The starting design is a 67-residue minibinder that lays several β-strands and a loop against its target, a carboxypeptidase regulatory-like domain-containing protein from Botrimarina.

Target sequence, possibly a single domain of the protein: MAVGCGGPTAQVSGHARFDDGSPIKGAVRSIIFVPTDDTTAEVRQSASGSIADDGSFTLVRRKAGDGVYKGKYAVTFMILKDPKAGGLLVPEKYTFRDDTPFTVEVTGDRDDLLFELEKP

Starting binder sequence: MKRKYVYLAADVDTGVVDFVVDGKDITIEFDPDDPDALSDAALEKGFKLLDQYYDPEGNSLLPFEVL

The two are predicted to dock like this:
């Protein structure tokens, strides 16, 4: 089903960059939508995407094309210098759902999200 | 009081998480089929798992508090 598929879900994409316009870099560059405690979604499942060199991301739950359940999400970022040694490359507040300044309500398909992060 | 966190990405399906804290290698072994096993094993080594997310590359994203 190409058209109309994903009735309770939506295709969500966008861009992330630093607030000076520079690209986010790192060995790990993940954006994660974490359902909020007050979400109205029937299914509470996080979704994530890898941030490409041009800043673009597309959210998946487990595999390409499965989208994001409609609902309210805190938007967090895991940007690491190294997957084993860590090393956050963004302010720590963006990494925790209770501290992030970003919240998104997913109500349908969208490709226009933009997140601009402060540099550390 | 100063809190310390470590952040890593690891393939938890192997039943082994390796990472580095302050230049020291840490290895956590656990039953990958038990949903609580990683958290319990990490806690025994002094690391409190705060949450677990998946990335599209198939790794888990693991923020730990250092106890």

The backbones of binder Ala9, Val20 and Tyr54 form hydrogen bonds with target Pro83, Lys84 and Ser48, respectively. Binder Tyr53 and Leu61 cover a hydrophobic patch made of target Ile32, Val34 and Met78, while binder Tyr5, Tyr7 and Leu50 gather around target Phe96. All structures and binding effects described here are computed, and only experiments could confirm them.

Each variant is made from the best design so far and compared with it. The first has leucine in place of Ala9 and phenylalanine in place of Val20, residues that rest against target Pro83 and Ala85. Its rank is essentially unchanged, and the starting design stays. Leu9 also reaches target Val28, and Phe20 leans on target Lys84. Both backbone hydrogen bonds persist, and they may matter more here than side-chain bulk.

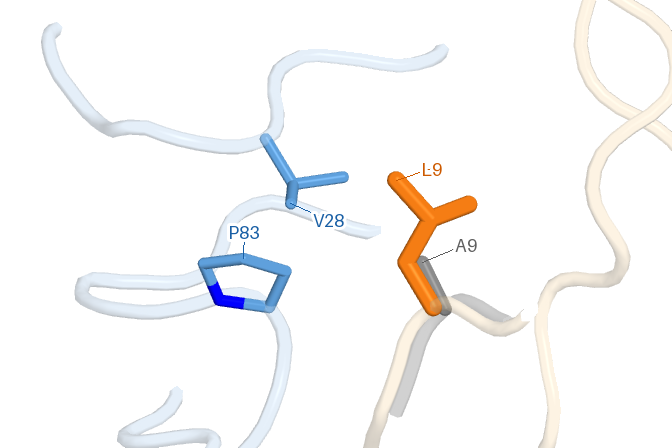
Leucine in place of Ala9 beside target Val28 and Pro83, with the old side chain gray, the new one orange and target residues blue. In every panel, a dashed line is a polar contact in that particular model; the text counts only contacts that most of the models share.

The next variant puts isoleucine in place of Pro63, a strand residue that only grazes target Met78. It is predicted to bind much more tightly and becomes the best design so far. Ile63 sits against both Met78 and Phe96 of the target. The gain probably comes from covering these hydrophobic side chains, from relieving the strand of a proline, or from both.

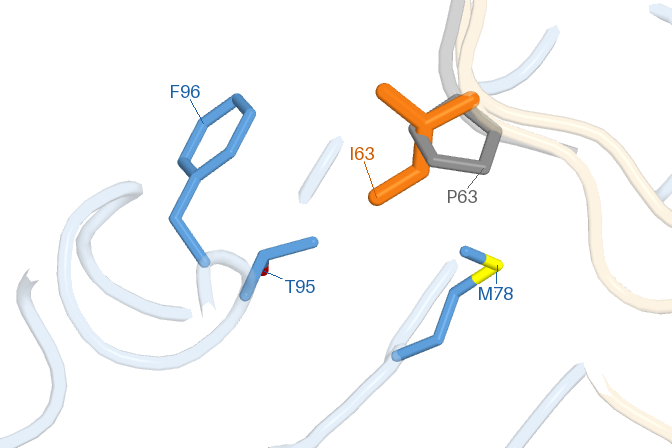
Isoleucine in place of Pro63, with target Met78, Thr95 and Phe96.

Isoleucine in place of Ala9, which is backbone-bonded to target Pro83, is paired with leucine in place of Ile63, which touches target Met78 and Phe96. The variant ranks far lower and is dropped. Ile9 keeps the bond and adds target Val28, while Leu63 retains only target Phe96. Leucine may fit poorly, giving up a contact for nothing in return, but either mutation could be responsible.

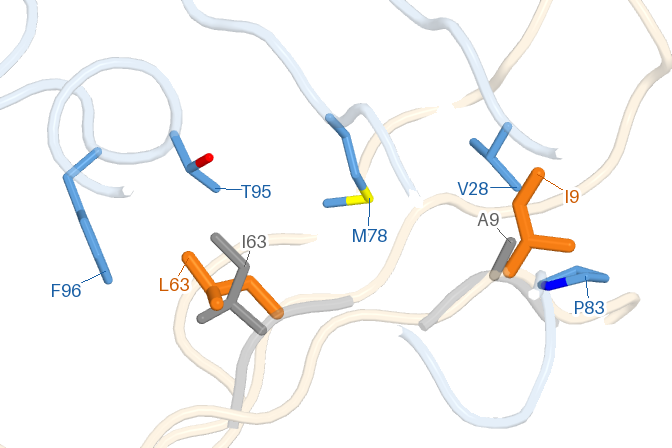
Isoleucine in place of Ala9 and leucine in place of Ile63, with target Val28, Met78, Pro83 and Phe96.

Binder Tyr54 lies against target Arg62 and hydrogen-bonds to its backbone. With histidine in its place, predicted binding is about the same, and tyrosine stays. His54 reproduces these contacts and the backbone bond to target Ser48, suggesting that either polar aromatic ring can serve.

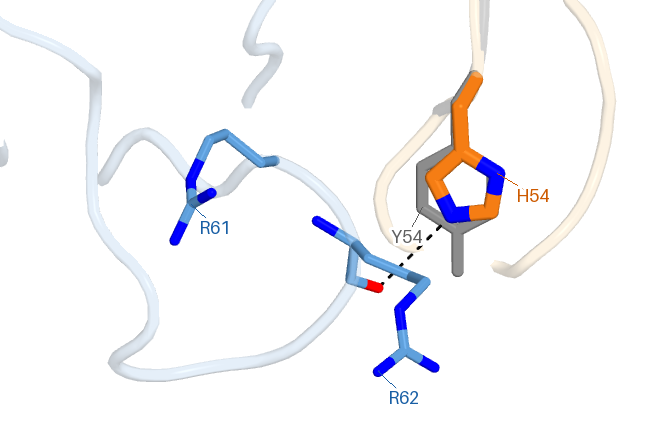
Histidine in place of Tyr54, near target Arg61 and Arg62.

Lysine in place of Tyr7 comes with proline in place of Lys2 and arginine in place of Asp40. Of the old residues, only Tyr7 engages the target, touching its Leu80, Leu88, Thr95 and Phe96 and hydrogen-bonding to its Glu92. The variant ranks higher, and all three mutations carry forward. Lys7 runs along target Met78, Leu88 and Thr95 and forms a salt bridge with target Glu92. Target Lys84 meanwhile trades its contact with binder Phe19 for a salt bridge with binder Asp18. Since Pro2 and Arg40 make no lasting contact, lysine's nonpolar stem and charged tip offer the likeliest explanation, though the mutation is not tested alone.

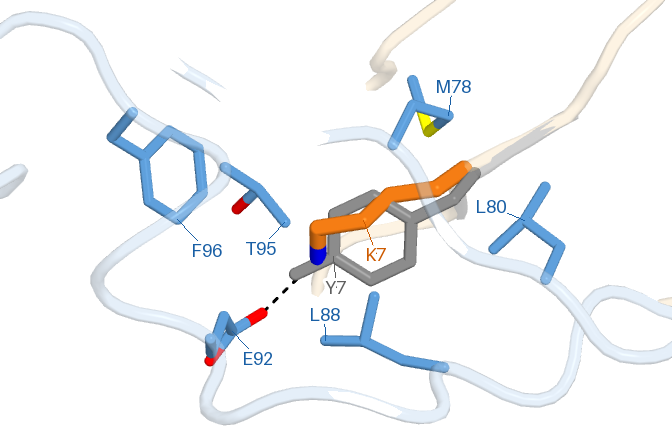
Lysine in place of Tyr7, among target Met78, Leu88, Glu92 and Thr95.

Glycine in place of Asn59 alters a strand position with no stable target contact. The mutation is predicted to diminish binding and is set aside. Gly59 makes no contact either, yet binder Lys7 loses target Leu88 and Glu92, while binder Arg3 and Lys4 pick up target Phe96 and Ala85. In this sequence, a more flexible backbone may let the sheet shift.

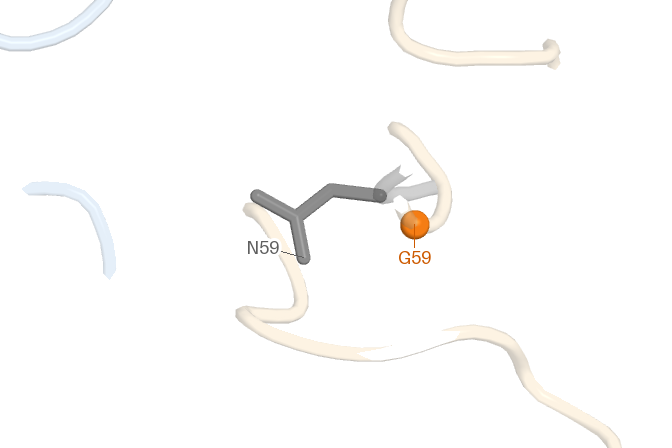
Glycine in place of Asn59, with no target residue near enough to draw.

Another variant combines glycine in place of both Ala9 and Tyr54, leucine in place of Phe19 and glutamate in place of Asp55. Ala9 and Tyr54 bond through their backbones to target Pro83 and Ser48; Phe19 skims target Lys84, and Asp55 skims target Ser30 and Ser48. It underperforms severely in silico and is discarded. No reliable bound arrangement emerges, so the new contacts are unknown. The glycines plausibly destabilize the strands that present those backbone bonds.

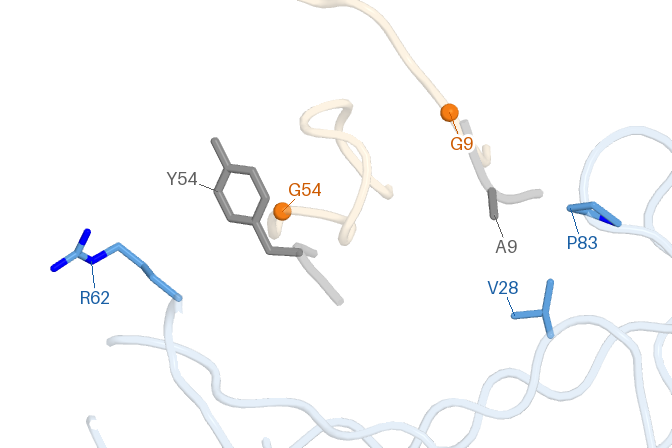
Glycine in place of Tyr54 and Ala9, with target Val28, Arg62 and Pro83.

Isoleucine in place of Val17, which has no regular target partner, accompanies serine in place of Glu57, a loop residue that brushes target Ser50. Together they are predicted to boost binding, and both are kept. Neither new residue settles against the target, although binder Phe19 regains target Lys84 as binder Asp18 loses its salt bridge there. The contacts do not clearly explain the gain.

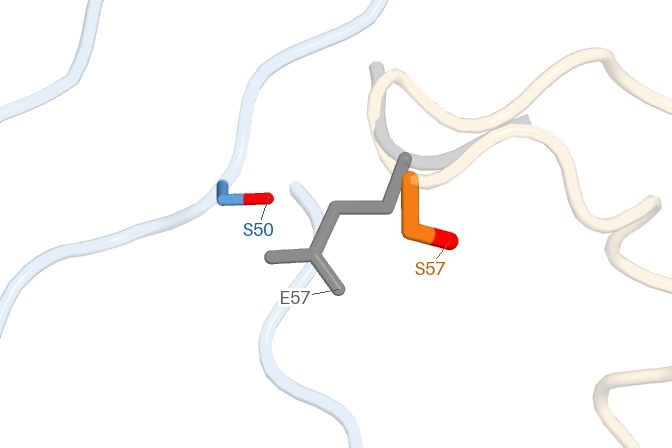
Serine in place of Glu57, beside target Ser50.

Valine is tried in place of Lys7, which now touches target Met78, Leu80, Leu88 and Thr95 and pairs with target Glu92. The variant is predicted to bind more weakly, so lysine remains. Val7 keeps the other neighbors but loses target Leu88 and Glu92, and a salt bridge gained between binder Asp51 and target Arg97 does not compensate. The site seems to favor a long side chain with a polar tip, as both tyrosine and lysine provide.

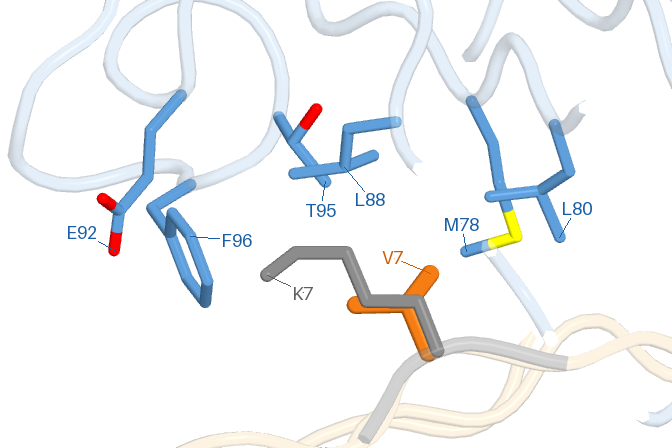
Valine in place of Lys7, among target Met78, Leu80, Leu88, Glu92 and Thr95.

Asparagine in place of Asp55 removes the charge from a residue hydrogen-bonded to target Ser30. The ranking hardly moves, and the best design so far stands. Asn55 makes the same bond, which apparently needs no negative charge.

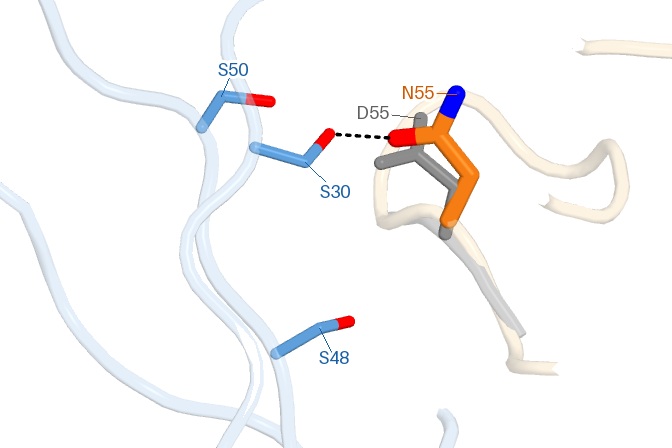
Asparagine in place of Asp55, near target Ser30, Ser48 and Ser50.

Next come tryptophan in place of Phe19, glutamate in place of Val20 and methionine in place of Asp51. Phe19 and Val20 adjoin the target loop at Lys84 and Ala85, and Asp51 just reaches target Phe96. This variant ranks much lower and is not retained. Met51 settles on target Phe96 and Glu20 preserves valine's contacts, but Trp19 scarcely meets target Lys84, and binder Asp18 loses it. A poorer fit along this loop may be the cause.

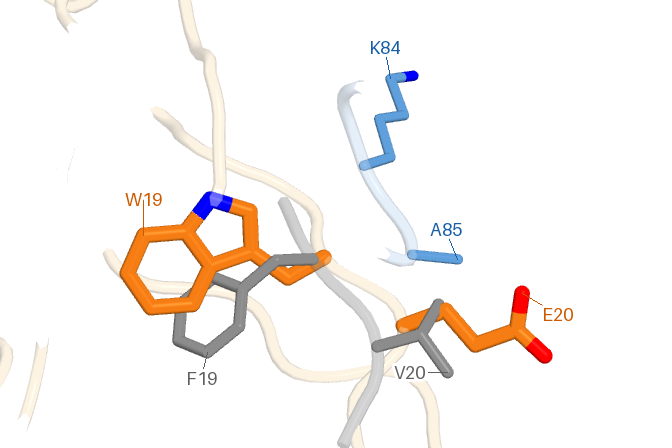
Glutamate in place of Val20 and tryptophan in place of Phe19, with target Lys84 and Ala85.

Glutamine in place of Ile63 is combined with asparagine in place of Asp55, glutamate in place of Ser57 and glycine in place of Asn59. Ile63 contacts target Met78, Thr95 and Phe96, Asp55 bonds to target Ser30, and the other two have no consistent partner. The variant outperforms the best design so far in silico and replaces it. Gln63 stays on target Phe96 and hydrogen-bonds to the backbone of target Thr95. Glu57 bonds to target Ser50, and binder Tyr54 gains target Val60 and Arg61, though Asn55 now only grazes target Ser30. The new hydrogen bonds may outweigh the lost contacts, but no single mutation can be credited. Gly59, unfavorable alone, is acceptable in this company.

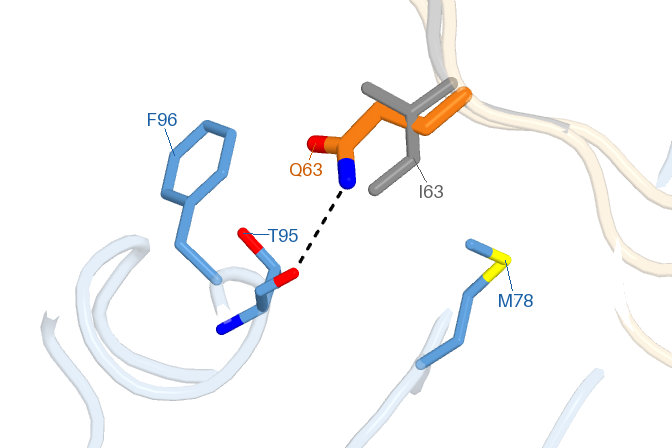
Glutamine in place of Ile63, with target Met78, Thr95 and Phe96.

A further variant has glutamate in place of Asp51, isoleucine in place of Leu61 and arginine in place of Gln63. Asp51 brushes target Thr95, Leu61 covers target Ser30, Ile32 and Met78, and Gln63 holds target Thr95 and Phe96. It ranks lower and is left behind. Arg63 adds a hydrogen bond to target Thr95 and Glu51 makes no lasting contact, while Ile61 loses target Ile32 and binder Lys7 lies less closely against target Glu92 and Thr95. The lost packing may cost more than the added bond returns.

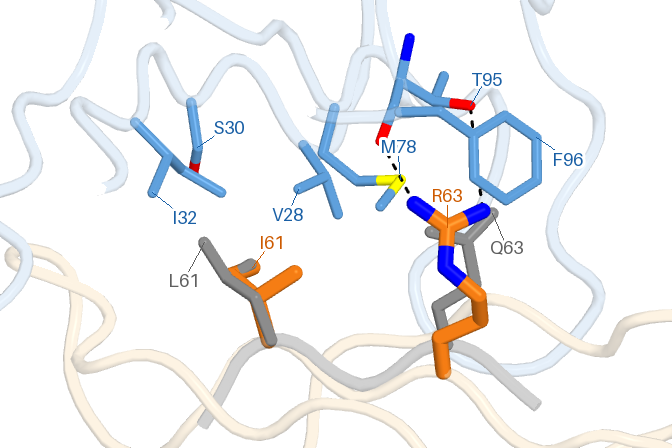
Isoleucine in place of Leu61 and arginine in place of Gln63, with target Ile32, Met78, Thr95 and Phe96.

Glutamine in place of Glu57 changes the residue hydrogen-bonded to target Ser50. Predicted binding stays roughly level, and glutamate is retained. Gln57 still touches that serine without the bond, which suggests that this bond contributes little by itself.

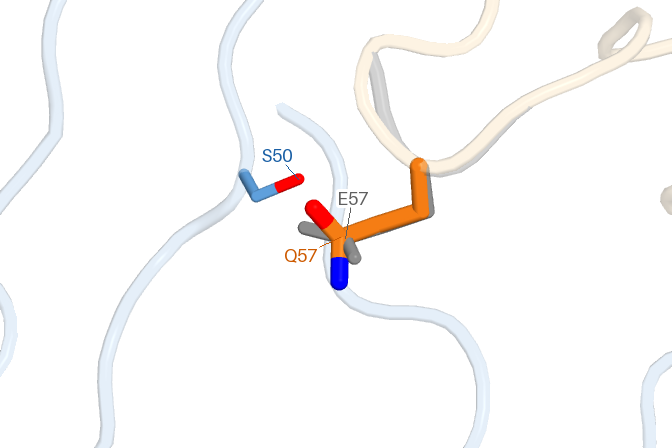
Glutamine in place of Glu57, beside target Ser50.

Leucine in place of Tyr5, asparagine in place of Leu50 and phenylalanine in place of Tyr53 are tested together. Tyr5 rests on target Phe96, Leu50 lightly touches it, and Tyr53 covers target Ile32, Val34 and Ser46. The set is predicted to diminish binding sharply and is rejected. Leu5 and Phe53 keep the old partners, but Asn50 has none, binder Gln63 loses target Thr95 and Phe96, and binder Lys7 loses its packing against target Glu92. The mutations may act indirectly, by unsettling the side chains around target Phe96.

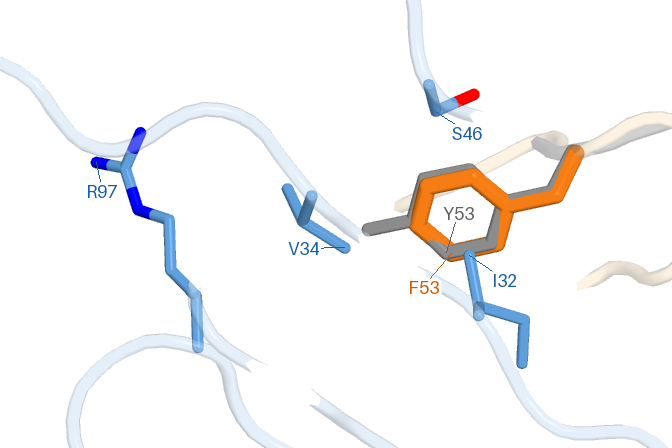
Phenylalanine in place of Tyr53, with target Ile32, Val34 and Ser46.

The following variant carries threonine in place of Asp51, glutamine in place of Tyr53, phenylalanine in place of Leu61 and serine in place of Gln63. Tyr53 and Leu61 share target Ile32, while Asp51 grazes target Thr95 and Gln63 bonds to its backbone. It ranks far lower, and none of its mutations is kept. Phe61 adds target Val28, but Gln53 and Ser63 make only glancing contacts and Thr51 none that last. Among other shifts, binder Lys7 exchanges its salt bridge for a hydrogen bond to target Thr95. Uncovering the hydrophobic patch and losing the charge pair probably both contribute.

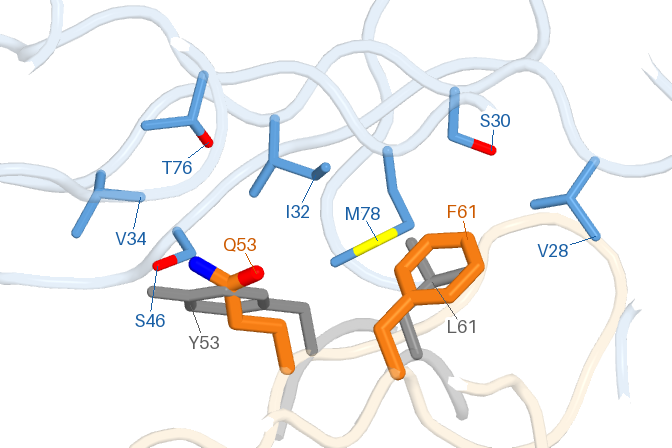
Phenylalanine in place of Leu61 and glutamine in place of Tyr53, with target Val28, Ile32, Val34 and Met78.

Phenylalanine in place of Tyr5, which lies on target Phe96, is joined by lysine in place of Leu62, at the fringe of target Met78. The pair underperforms in silico and is not adopted. Both new residues keep the old contacts, which leaves the decline unexplained.

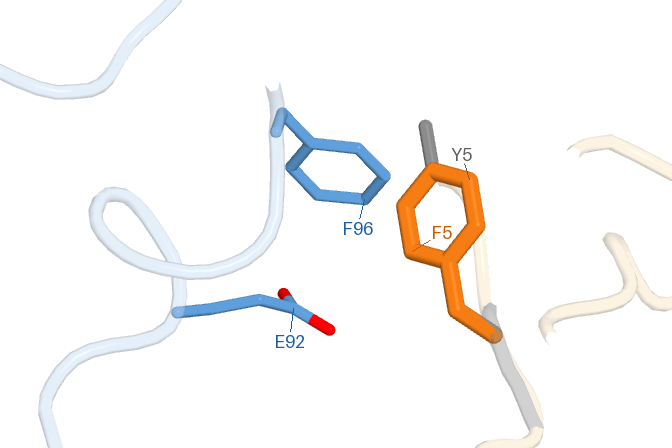
Phenylalanine in place of Tyr5, near target Glu92 and Phe96.

Isoleucine in place of Leu61 is also tried with proline in place of Leu62. Leu61 spans target Ser30, Ile32 and Met78, and Leu62 skims that methionine. The variant is predicted to bind much more weakly and is dropped. Ile61 keeps only target Met78, Pro62 has no regular contact, and binder Tyr54 and Pro56 lose target Arg61 and Val60. Proline lacks a backbone NH and may distort the strand, although both variants containing Ile61 lose target Ile32.

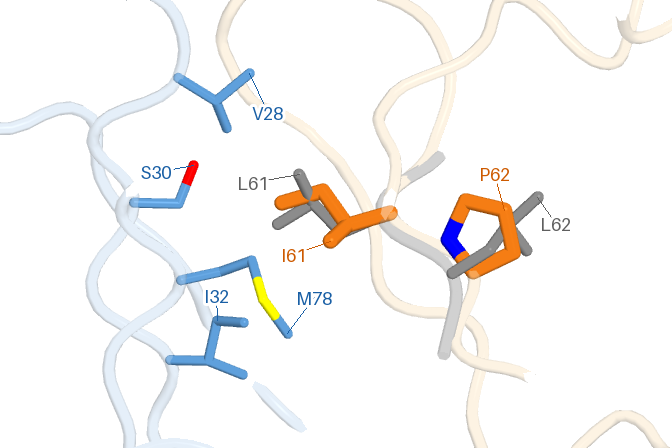
Isoleucine in place of Leu61 and proline in place of Leu62, with target Ser30, Ile32 and Met78.

The best design overall is the variant that introduces Gln63. It ranks far higher than the start, and its interface is predicted with confidence. It differs from the start by Pro2, Lys7, Ile17, Arg40, Asn55, Gly59 and Gln63, with position 57 back at its original glutamate.

Final binder sequence: MPRKYVKLAADVDTGVIDFVVDGKDITIEFDPDDPDALSRAALEKGFKLLDQYYNPEGGSLLQFEVL

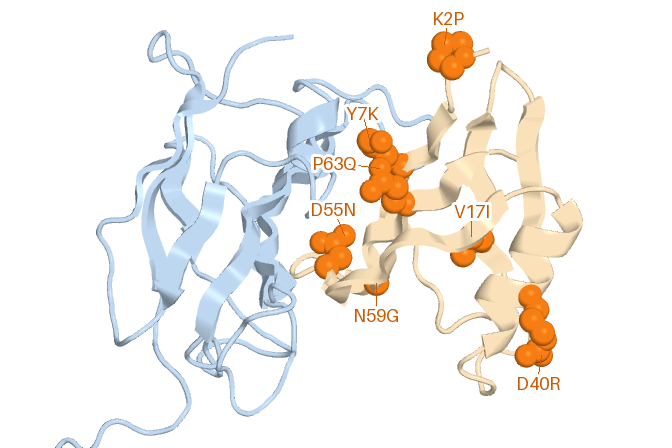
The final complex, with the target pale blue, the binder pale orange and side chains that differ from the start as orange spheres.

For this target, the predictions favor a binder whose strands offer backbone hydrogen bonds from positions 9, 20 and 54 to target Pro83, Lys84 and Ser48, with some freedom in those side chains. They favor an aromatic ring at binder position 53 and leucine at 61 over target Ile32, Val34 and Met78, together with binder Tyr5 on target Phe96 and binder Phe19 beside target Lys84. Binder position 7 suits a long, positive side chain that reaches target Glu92. Position 63 suits one that touches target Phe96 and also either covers target Met78, as isoleucine does, or bonds to the backbone of target Thr95, as glutamine does.

The predictions disfavor proline at binder position 63 and a short side chain at 7. On the less certain evidence of combined mutations, they also disfavor glycine at 9 and 54, proline at 62, tryptophan at 19, and changes at 53 or 61 that leave target Ile32 less well covered.